A nanobody against a formyltransferase family protein, swap by swap

The starting design was a 113-residue nanobody that sat against a bacterial formyltransferase family protein, using its three CDR loops and part of its framework.

Target sequence: MNTADPSRAIGASVLFAGLSDCPLIPWLREEGARVVQTEQRISKSDVVEGRFDFLVSYRYRHIVRREVLEEFPSRAVNLHASLLPWNRGADSNFWSFVDGTPKGVTLHYMDEGLDTGDIIAQRELHFDSERETLSSSYGKLQRTLMELFKENWHAVRRGTASRRRQPSGGSYHRTVDRRRLDYLLTQGWDTPVSVLEAYGVDRRN

Starting binder: DVQLQASGGGSVQAGGSLRLSCVASQNIFNFYNLGWYRQVPGSQRERVALILFGEIIYAGSVEGRFTISRDNAKNSIYLQMNNLKPEDSAVYYCRAFDDDSYWGQGTQVTVSS

Predicted structure:
């Protein structure tokens, strides 16, 4: 049966753009998907020849080009560890503490922009800054993001997932922006987030 | 410039086996996705087997009968074809691809009933 109805594509074919150790990869396979994972740049030929139904992106370090996205109308989704539109781009967890923004996770459709596509689902998180480090808060974000994806995957697969336009505004940072503040990371990723918050408050005042 | 050279075709009775080989002129197979395709005159080329981001994908009509493999030391990919059927008769082409695409000149496989 060769149809466009996603509910009839049991055993969907997924191109996973991201790290090979992501627990969503075996989870998707348990849910009946054939999953091909890559960290490499993806070409149009790759997606045409591979005949993938969906693109799922998490911590993928390349831009997904327009001609690739065009092969996945409403079928390319990204997992992002921020409460979009806050903290688009790099180092979202770090900047959420420095800038004092709302914190959370977002599942969204991909478009040509960086973390700008329509929102499928979000979940806000709150942290006790006196008890968190960058690594501990990031771990909570990752676990929540995995849960959010799992809760929404079958709706995405069926084409029935919620969809709303992402609001304008928010914030955006590049990797170079964080590098200017690397001196704050005196304990690396174990640095208490309260250090980052204190710096952010001082800078704004 | 990359050149691909396919070989190993021939004539065989139904139920027989053939092994196709494809040799690249340069050490490129680590950088490209790889595949075997076939074409019957008057039809479009069809995908037979891929190595795509390290994963192997077969056309349904050949799964269980054909095996794609590679030997990076020899800059080669192979297609082992077992239990051949008359409908497998075609010109077989190897391909290396990403944004660019390089094709071998094909090798004829003929399976008689």
């Amino acid at each position: 049966m060769n149809t466009a109805d996603p509910s009839r594509a049991i055993g969907a074919s997924v191109l996973f753009a991201g790290l090979s150790d992501c627990p969503l990869i075996p989870w998707l396979r348990e849910e009946g998907a054939r999953v091909v994972q890559t960290e490499q740049r993806i070409s149009k030929s790759d997606v045409v020849e591979g005949r993938f139904d969906f693109l799922v992106s998490y911590r993928y370090r390349h831009i997904v080009r327009r001609e690739v996205l065009e092969e996945f109308p409403s079928r390319a989704v990204n997992l992002h560890a921020s409460l979009l539109p806050w903290n688009r781009g790099a180092d979202s967890n770090f900047w959420s503490f420095v800038d004092g923004t709302p914190k959370g996770v977002t599942l969204h459709y991909m478009d040509e922009g960086l973390d700008t596509g329509d929102i499928i689902a979000q979940r806000e998180l709150h942290f006790d800054s006196e008890r968190e480090t960058l690594s501990s808060s990031y771990g909570k974000l990752q676990r929540t993001l995995m849960e959010l994806f799992k809760e929404n995957w079958h709706a995405v697969r069926r084409g029935t997932a919620s969809r709303r336009r992402q609001p304008s505004g928010g914030s955006y940072h590049r990797t170079v922006d964080r590098r200017r503040l690397d001196y704050l990371l005196t304990q690396g990723w174990d640095t208490p987030v309260s250090v980052l918050e204190a710096y952010g408050v001082d800078r704004r005042n | 410039d990359v050149q691909l050279q396919a070989s190993g075709g021939g004539s065989v009775q139904a139920g027989g086996s053939l092994r196709l080989s494809c040799v690249a002129s340069q050490n490129i197979f680590n950088f490209y996705n790889l595949g075997w395709y076939r074409q019957v005159p008057g039809s479009q080329r069809e995908r037979v087997a891929l190595i795509l981001f390290g994963e192997i994908i077969y056309a349904g009509s050949v799964e269980g009968r054909f095996t794609i493999s590679r030997d990076n030391a020899k800059n080669s990919i192979y297609l082992q074809m077992n239990n051949l059927k008359p409908e497998d008769s075609a010109v077989y082409y190897c391909r290396a691809f990403d944004d660019d695409s390089y094709w071998g000149q094909g090798t004829q496989v003929t399976v008689s009933s």

All structures and binding outcomes here were predicted by computer, not measured. Numbering runs sequentially along each chain, without an antibody scheme.

The binder covered a helical stretch of the target containing S45, D46 and E49. Binder residues Y37, R47, L50, R95 and F97 surrounded target E49, while binder N33, L52 and F53 met target D46. F53 also reached the target's strands at L15, V36 and T38, and in CDR3, D99 formed a salt bridge with target R65. Each mutant was made from, and compared with, the best design so far, called the reference.

1. F97E replaced a CDR3 phenylalanine that rested against target S45 and E49. Predicted binding dropped sharply, and the reference stayed. The mutant could not be placed reliably on the target. The likely trouble was that a nonpolar contact had given way to a negative charge beside the target's acidic E49.

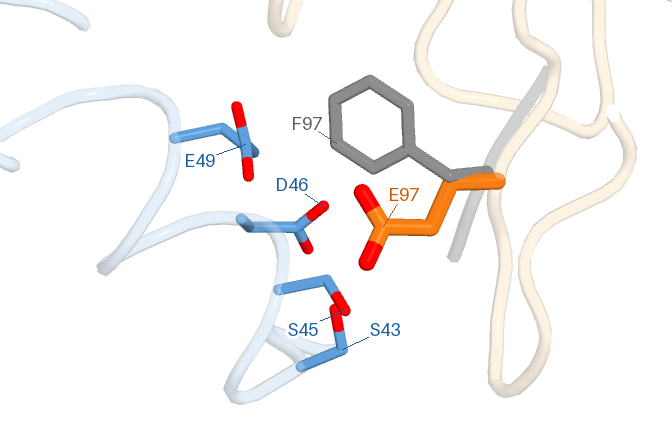
F97E overlaid on the reference pose near target S45, D46 and E49, with the old side chain gray, the new one orange and target residues blue. In every panel, a dashed line is a polar contact in that particular model; the text counts only contacts that most of the models share.

2. D98S shortened a CDR3 residue whose backbone hydrogen-bonded to target S43. The swap raised predicted affinity, and this mutant became the reference. The serine's backbone bonded to both S43 and S45 of the target, so a small polar side chain may have let the loop settle more closely against the start of the helix.

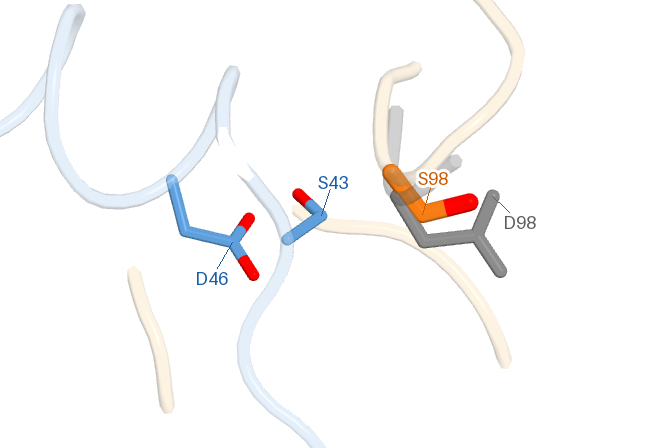
D98S beside target S43 and D46.

3. E55K, F97L and S98D came together. In CDR2, E55 had touched target V36; in CDR3, F97 had covered target S45 and E49, and the S98 backbone had bonded to target S43 and S45. The modelled interface bound better, and all three swaps were carried forward. L97 added contact with target D46, while D98 kept the backbone bond to S45 and formed a salt bridge with target R65. K55 lay near the like charge of target R34. Elsewhere, binder R47 gained a salt bridge to target E49, and binder R95 and D99 gained hydrogen bonds to target S45 and the K44 backbone, respectively. The smaller leucine may have allowed a closer fit, but no single swap could be credited.

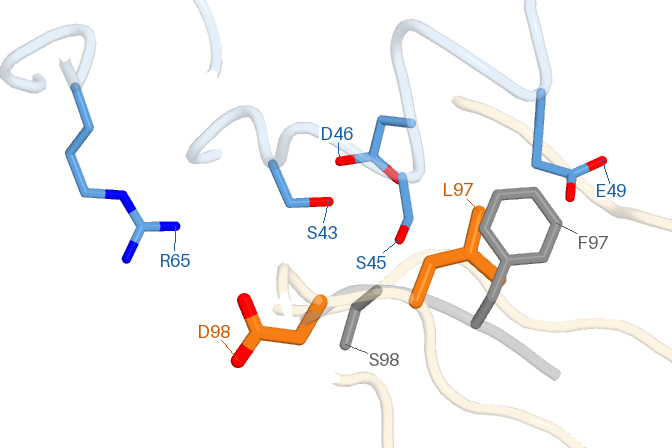
F97L and S98D with target S43, S45, D46, E49 and R65.

4. N33R, L50N and F53Y altered CDR1 and CDR2. N33 had hydrogen-bonded to target D46, L50 had leaned on target E49, and F53 had spanned the target from its strands to D46. By the model's reckoning this was a far weaker binder than the reference, and it was dropped. No dependable pose emerged. Crowding by arginine or added polarity at either nonpolar position could have been responsible.

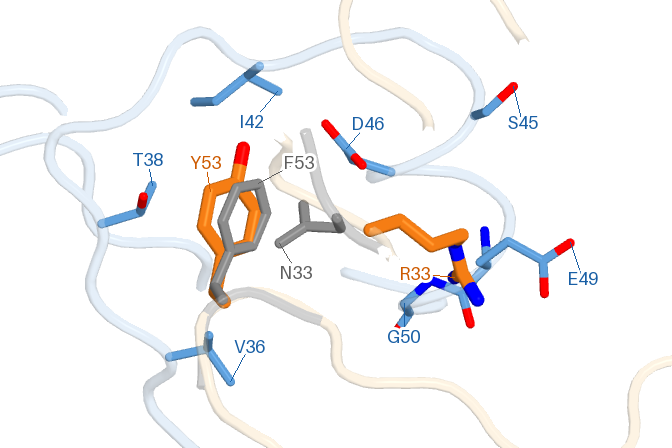
F53Y and N33R overlaid on the reference pose, with target V36, T38, I42, D46 and E49.

5. D98V removed the CDR3 aspartate that paired with target R65 and bonded through its backbone to target S45. Bearing valine, the binder was predicted to bind much less strongly, so D98 stayed. The backbone bond survived, but the salt bridge went, as did the hydrogen bonds from binder R95 and D99 to target S45 and K44. Since uncharged serine had served well earlier, lost charge was probably only part of the story; the branched, nonpolar valine may also have distorted the loop.

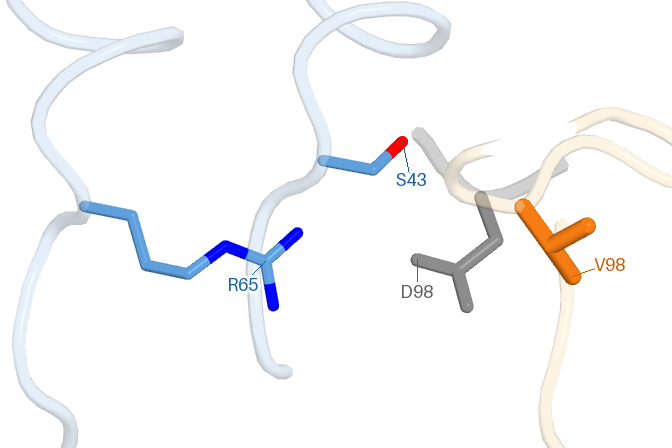
D98V beside target S43 and R65.

6. F29R, F31H and N33H all fell in CDR1. F29 had no lasting target contact, F31 grazed target Q40, and N33 hydrogen-bonded to target D46. The prediction marked this as probably a much worse binder, and it was set aside. Its position on the target was uncertain. It shared a change at N33 with mutant 4, which cast suspicion on losing that bond, although neither mutant isolated it.

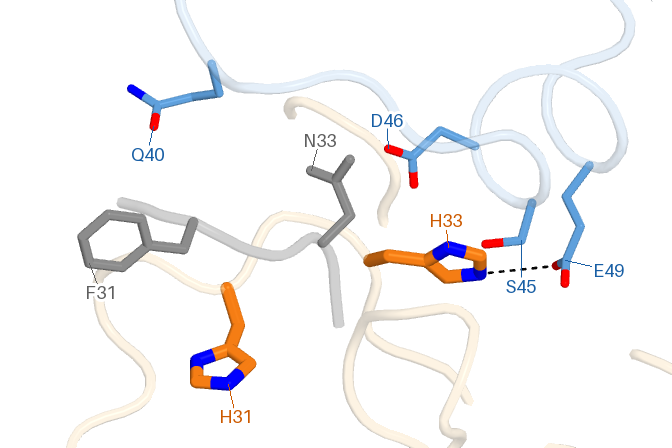
N33H and F31H with target Q40, S45, D46 and E49.

7. K55T, L97F and D98N changed the CDR2 lysine near target R34, the CDR3 leucine on target S45, D46 and E49, and the aspartate paired with target R65. Computed binding fell, and the reference held. T55 touched target V36, F97 did not reach D46, and N98 made only a backbone bond to target S43. The polar contacts that binder R47, R95 and D99 had gained in mutant 3 disappeared. This near reversal suggested that L97 and D98 supported that network, without separating their effects from position 55.

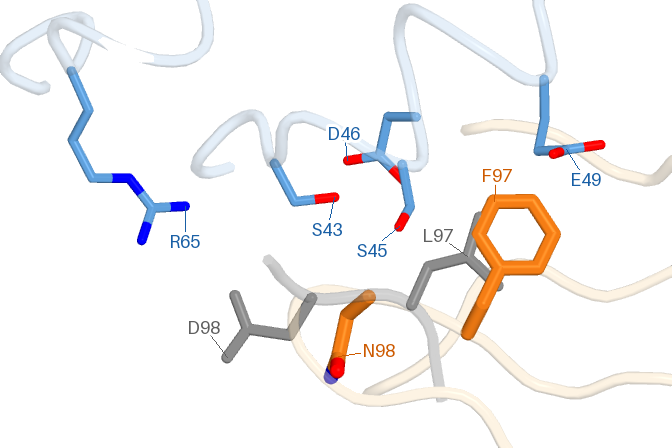
L97F and D98N with target S43, S45, D46, E49 and R65.

8. L97D put aspartate where the CDR3 leucine lay across target S45, D46 and E49. It lowered predicted affinity greatly and was not kept. The model found no convincing placement. As with F97E, a carboxylate was probably repelled by the target's acids and costly to shield from water.

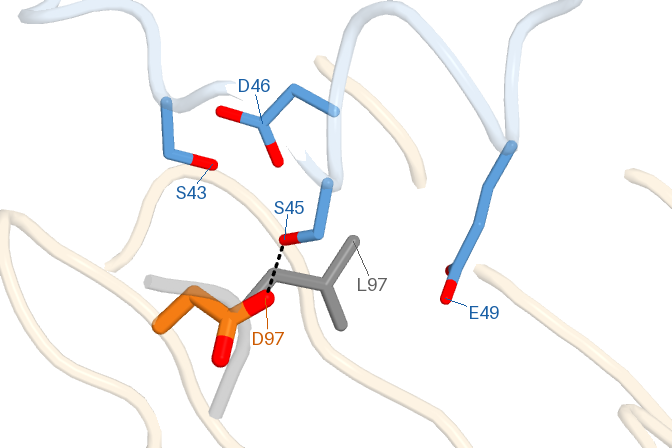
L97D beside target S43, S45, D46 and E49.

9. N30G removed a CDR1 side chain at a position that only brushed target Q40. The modelled interface bound about as well as before, and the reference was retained. Glycine brushed Q40 too, suggesting that the asparagine side chain contributed little at this edge.

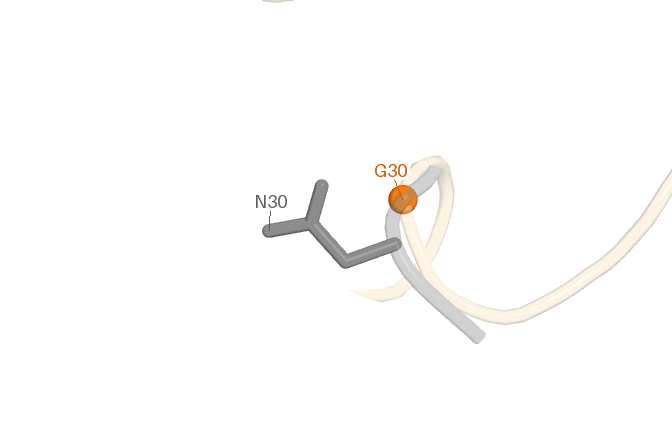
N30G, with no target residue near enough to draw.

10. F29L exchanged a CDR1 phenylalanine that made no consistent contact with the target. The model rated the mutant about as good a binder as the reference, which stayed. Leucine likewise stood clear of the interface, where one nonpolar residue apparently could stand in for another.

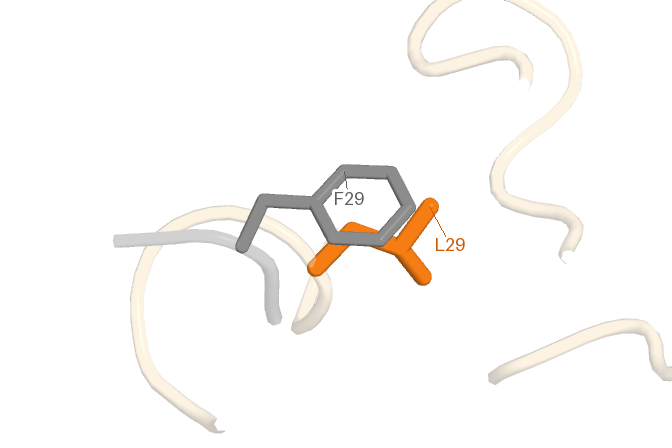
F29L, with no target residue within drawing range.

11. D99E lengthened a CDR3 aspartate that hydrogen-bonded to the target's K44 backbone and paired with its R65, close to its acidic E67. With glutamate, the binder was expected to bind far less strongly, and D99 was retained. E99 kept the salt bridge but lost the K44 bond and pressed against R65 and E67. The extra methylene probably spoiled the hydrogen-bond geometry and crowded a like charge, so conserving charge was not enough.

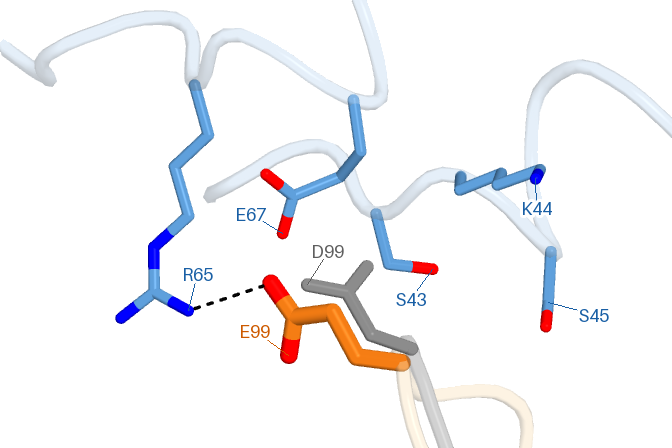
D99E among target S43, K44, S45, R65 and E67.

12. L52F enlarged the CDR2 leucine that nestled against target D46 and the target's own F52. The computed verdict was a probably much poorer binder, and the swap was discarded. There was no trustworthy pose to inspect, but a rigid aromatic ring may have been too large for the space leucine filled.

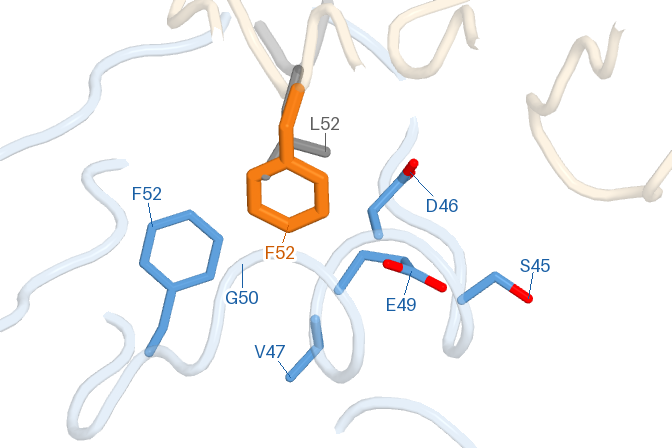
Binder L52F overlaid on the reference pose, near target D46, E49 and F52.

13. D100P replaced a CDR3 aspartate that had no persistent target contact. Predicted binding rose, and the mutant became the reference. Proline made no lasting contact either, but its neighbour D99 now lay against target S43 and K44 and gained a hydrogen bond to the S45 backbone. Proline restricts backbone motion, so it plausibly held the loop in a shape that suited D99. Removing a negative charge near an acidic surface may also have helped.

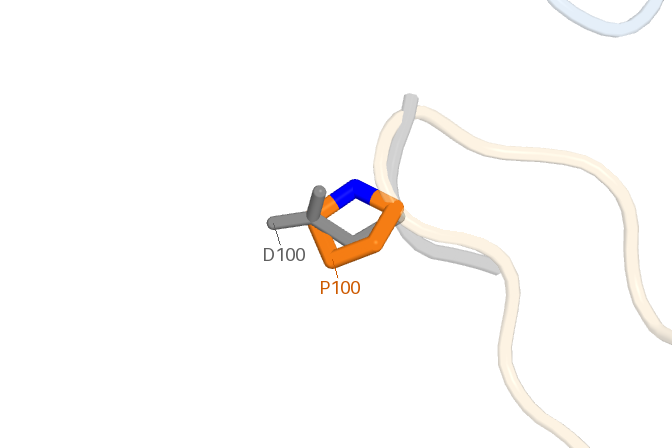
D100P, with no target residue close enough to show.

14. N30D and Y32K in CDR1 were combined with S101T in CDR3. The old residues made only glancing contacts: N30 with target Q40, Y32 with target Q40 and R41, and S101 with target S45. Together the swaps cut predicted affinity severely, and none was kept. K32 formed a salt bridge with target D46 and bonded to the target's R41 backbone, while D30 and T101 made no stable contact. However, binder R47 lost its salt bridge to E49, R95 its bond to S45, and L97 its contact with D46. The new pairing may have displaced a better arrangement, though the blame could not be assigned to one swap.

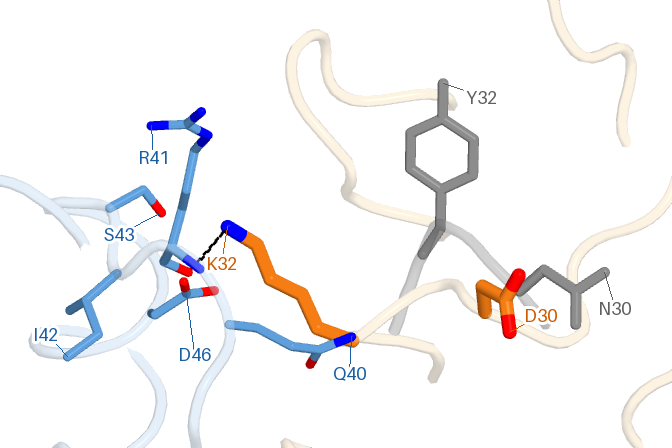
Y32K and N30D, with the old binder overlaid on the new pose, near target Q40, R41 and D46.

15. L52K introduced a positive charge where the CDR2 leucine met target D46 and F52. In the prediction the interface bound far worse, so leucine stayed. No well-defined complex emerged. Although target acids lay nearby, burying lysine's charge probably cost more than any pairing returned. Taken with L52F, this pointed to a need for both moderate size and nonpolar character.

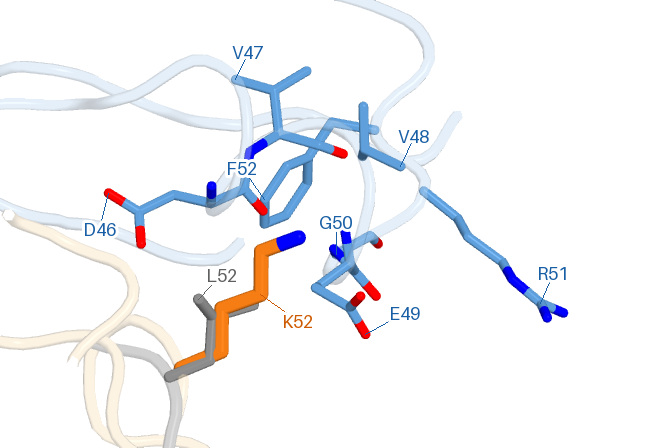
L52K overlaid on the reference pose, near target D46, E49, R51 and F52.

16. F31Y added a hydroxyl to the CDR1 ring that skimmed target Q40. By the model's estimate the mutant bound about as well as the reference, and it was not adopted. Tyrosine lightly touched target Q40 and R41, and its hydroxyl presumably remained in water at the rim.

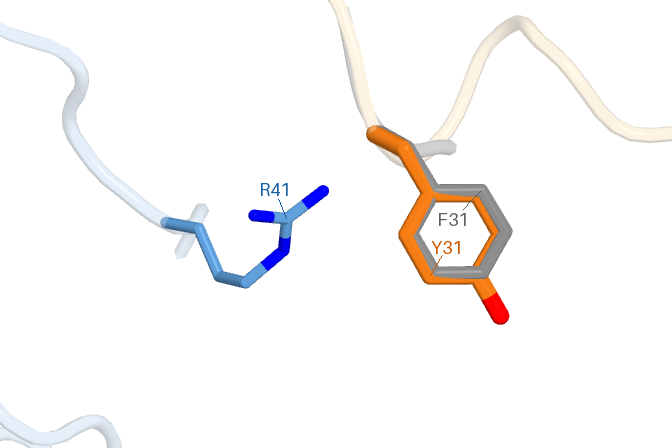
F31Y beside target R41.

17. I57F in CDR2 accompanied D98N and S101G in CDR3. I57 had just reached target E49 and S101 target S45, while D98 by now formed salt bridges with target R41 and R65 as well as its backbone bond to S45. Carrying these swaps, the binder was predicted to bind much more weakly, and the reference stood. F57 rested on target R34 and V36, G101 made no firm contact, and N98 kept only the backbone bond. Binder R47 also lost its salt bridge to target E49, and L97 and D99 lost some packing. Neutralising D98 was a plausible cause, but the larger ring or a more flexible loop could have contributed.

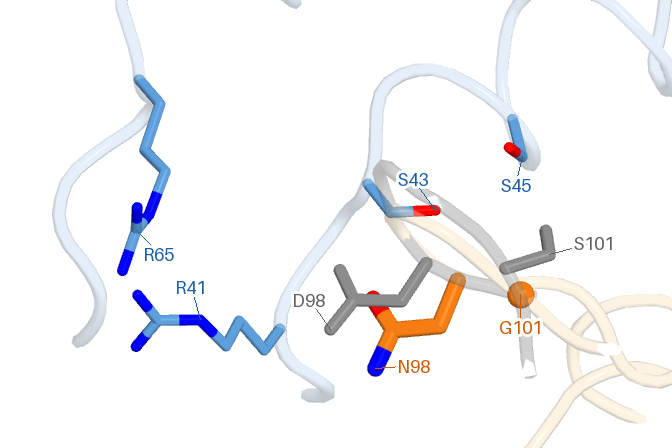
D98N and S101G with target R41, S43, S45 and R65.

The best design overall was mutant 13, which differed from the start by E55K, F97L and D100P, position 98 having returned to aspartate. It was predicted to bind far better than the starting design, with a confidently modelled interface.

Final binder: DVQLQASGGGSVQAGGSLRLSCVASQNIFNFYNLGWYRQVPGSQRERVALILFGKIIYAGSVEGRFTISRDNAKNSIYLQMNNLKPEDSAVYYCRALDDPSYWGQGTQVTVSS

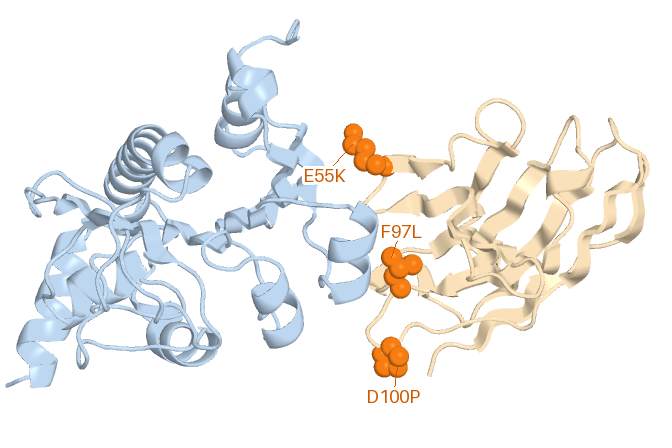
The whole final complex, with the target pale blue, the binder pale orange and the side chains changed from the start as orange spheres.

The predictions favored a binder that surrounded the target's S45, D46 and E49 with polar partners and compact nonpolar side chains. Binder Y37, R47, L50 and R95 held E49, N33 bonded to D46, and F53 covered the adjoining strands, although none of these was tested alone. Binder position 52 preferred leucine to a larger ring or a charge. Position 97 needed a nonpolar residue, with leucine present in the best combinations.

In the rest of CDR3, the predictions favored a small polar residue at 98, in the final setting an aspartate facing target R41 and R65, followed by the short aspartate at 99 and proline at 100. Mild swaps at binder positions 29 to 31 made little difference, and the value of K55 alone remained unknown. The changes to avoid were acids at 97, valine at 98, a longer acid at 99 and, more tentatively, combinations that replaced N33 or traded the network around the target helix for new contacts at its edge.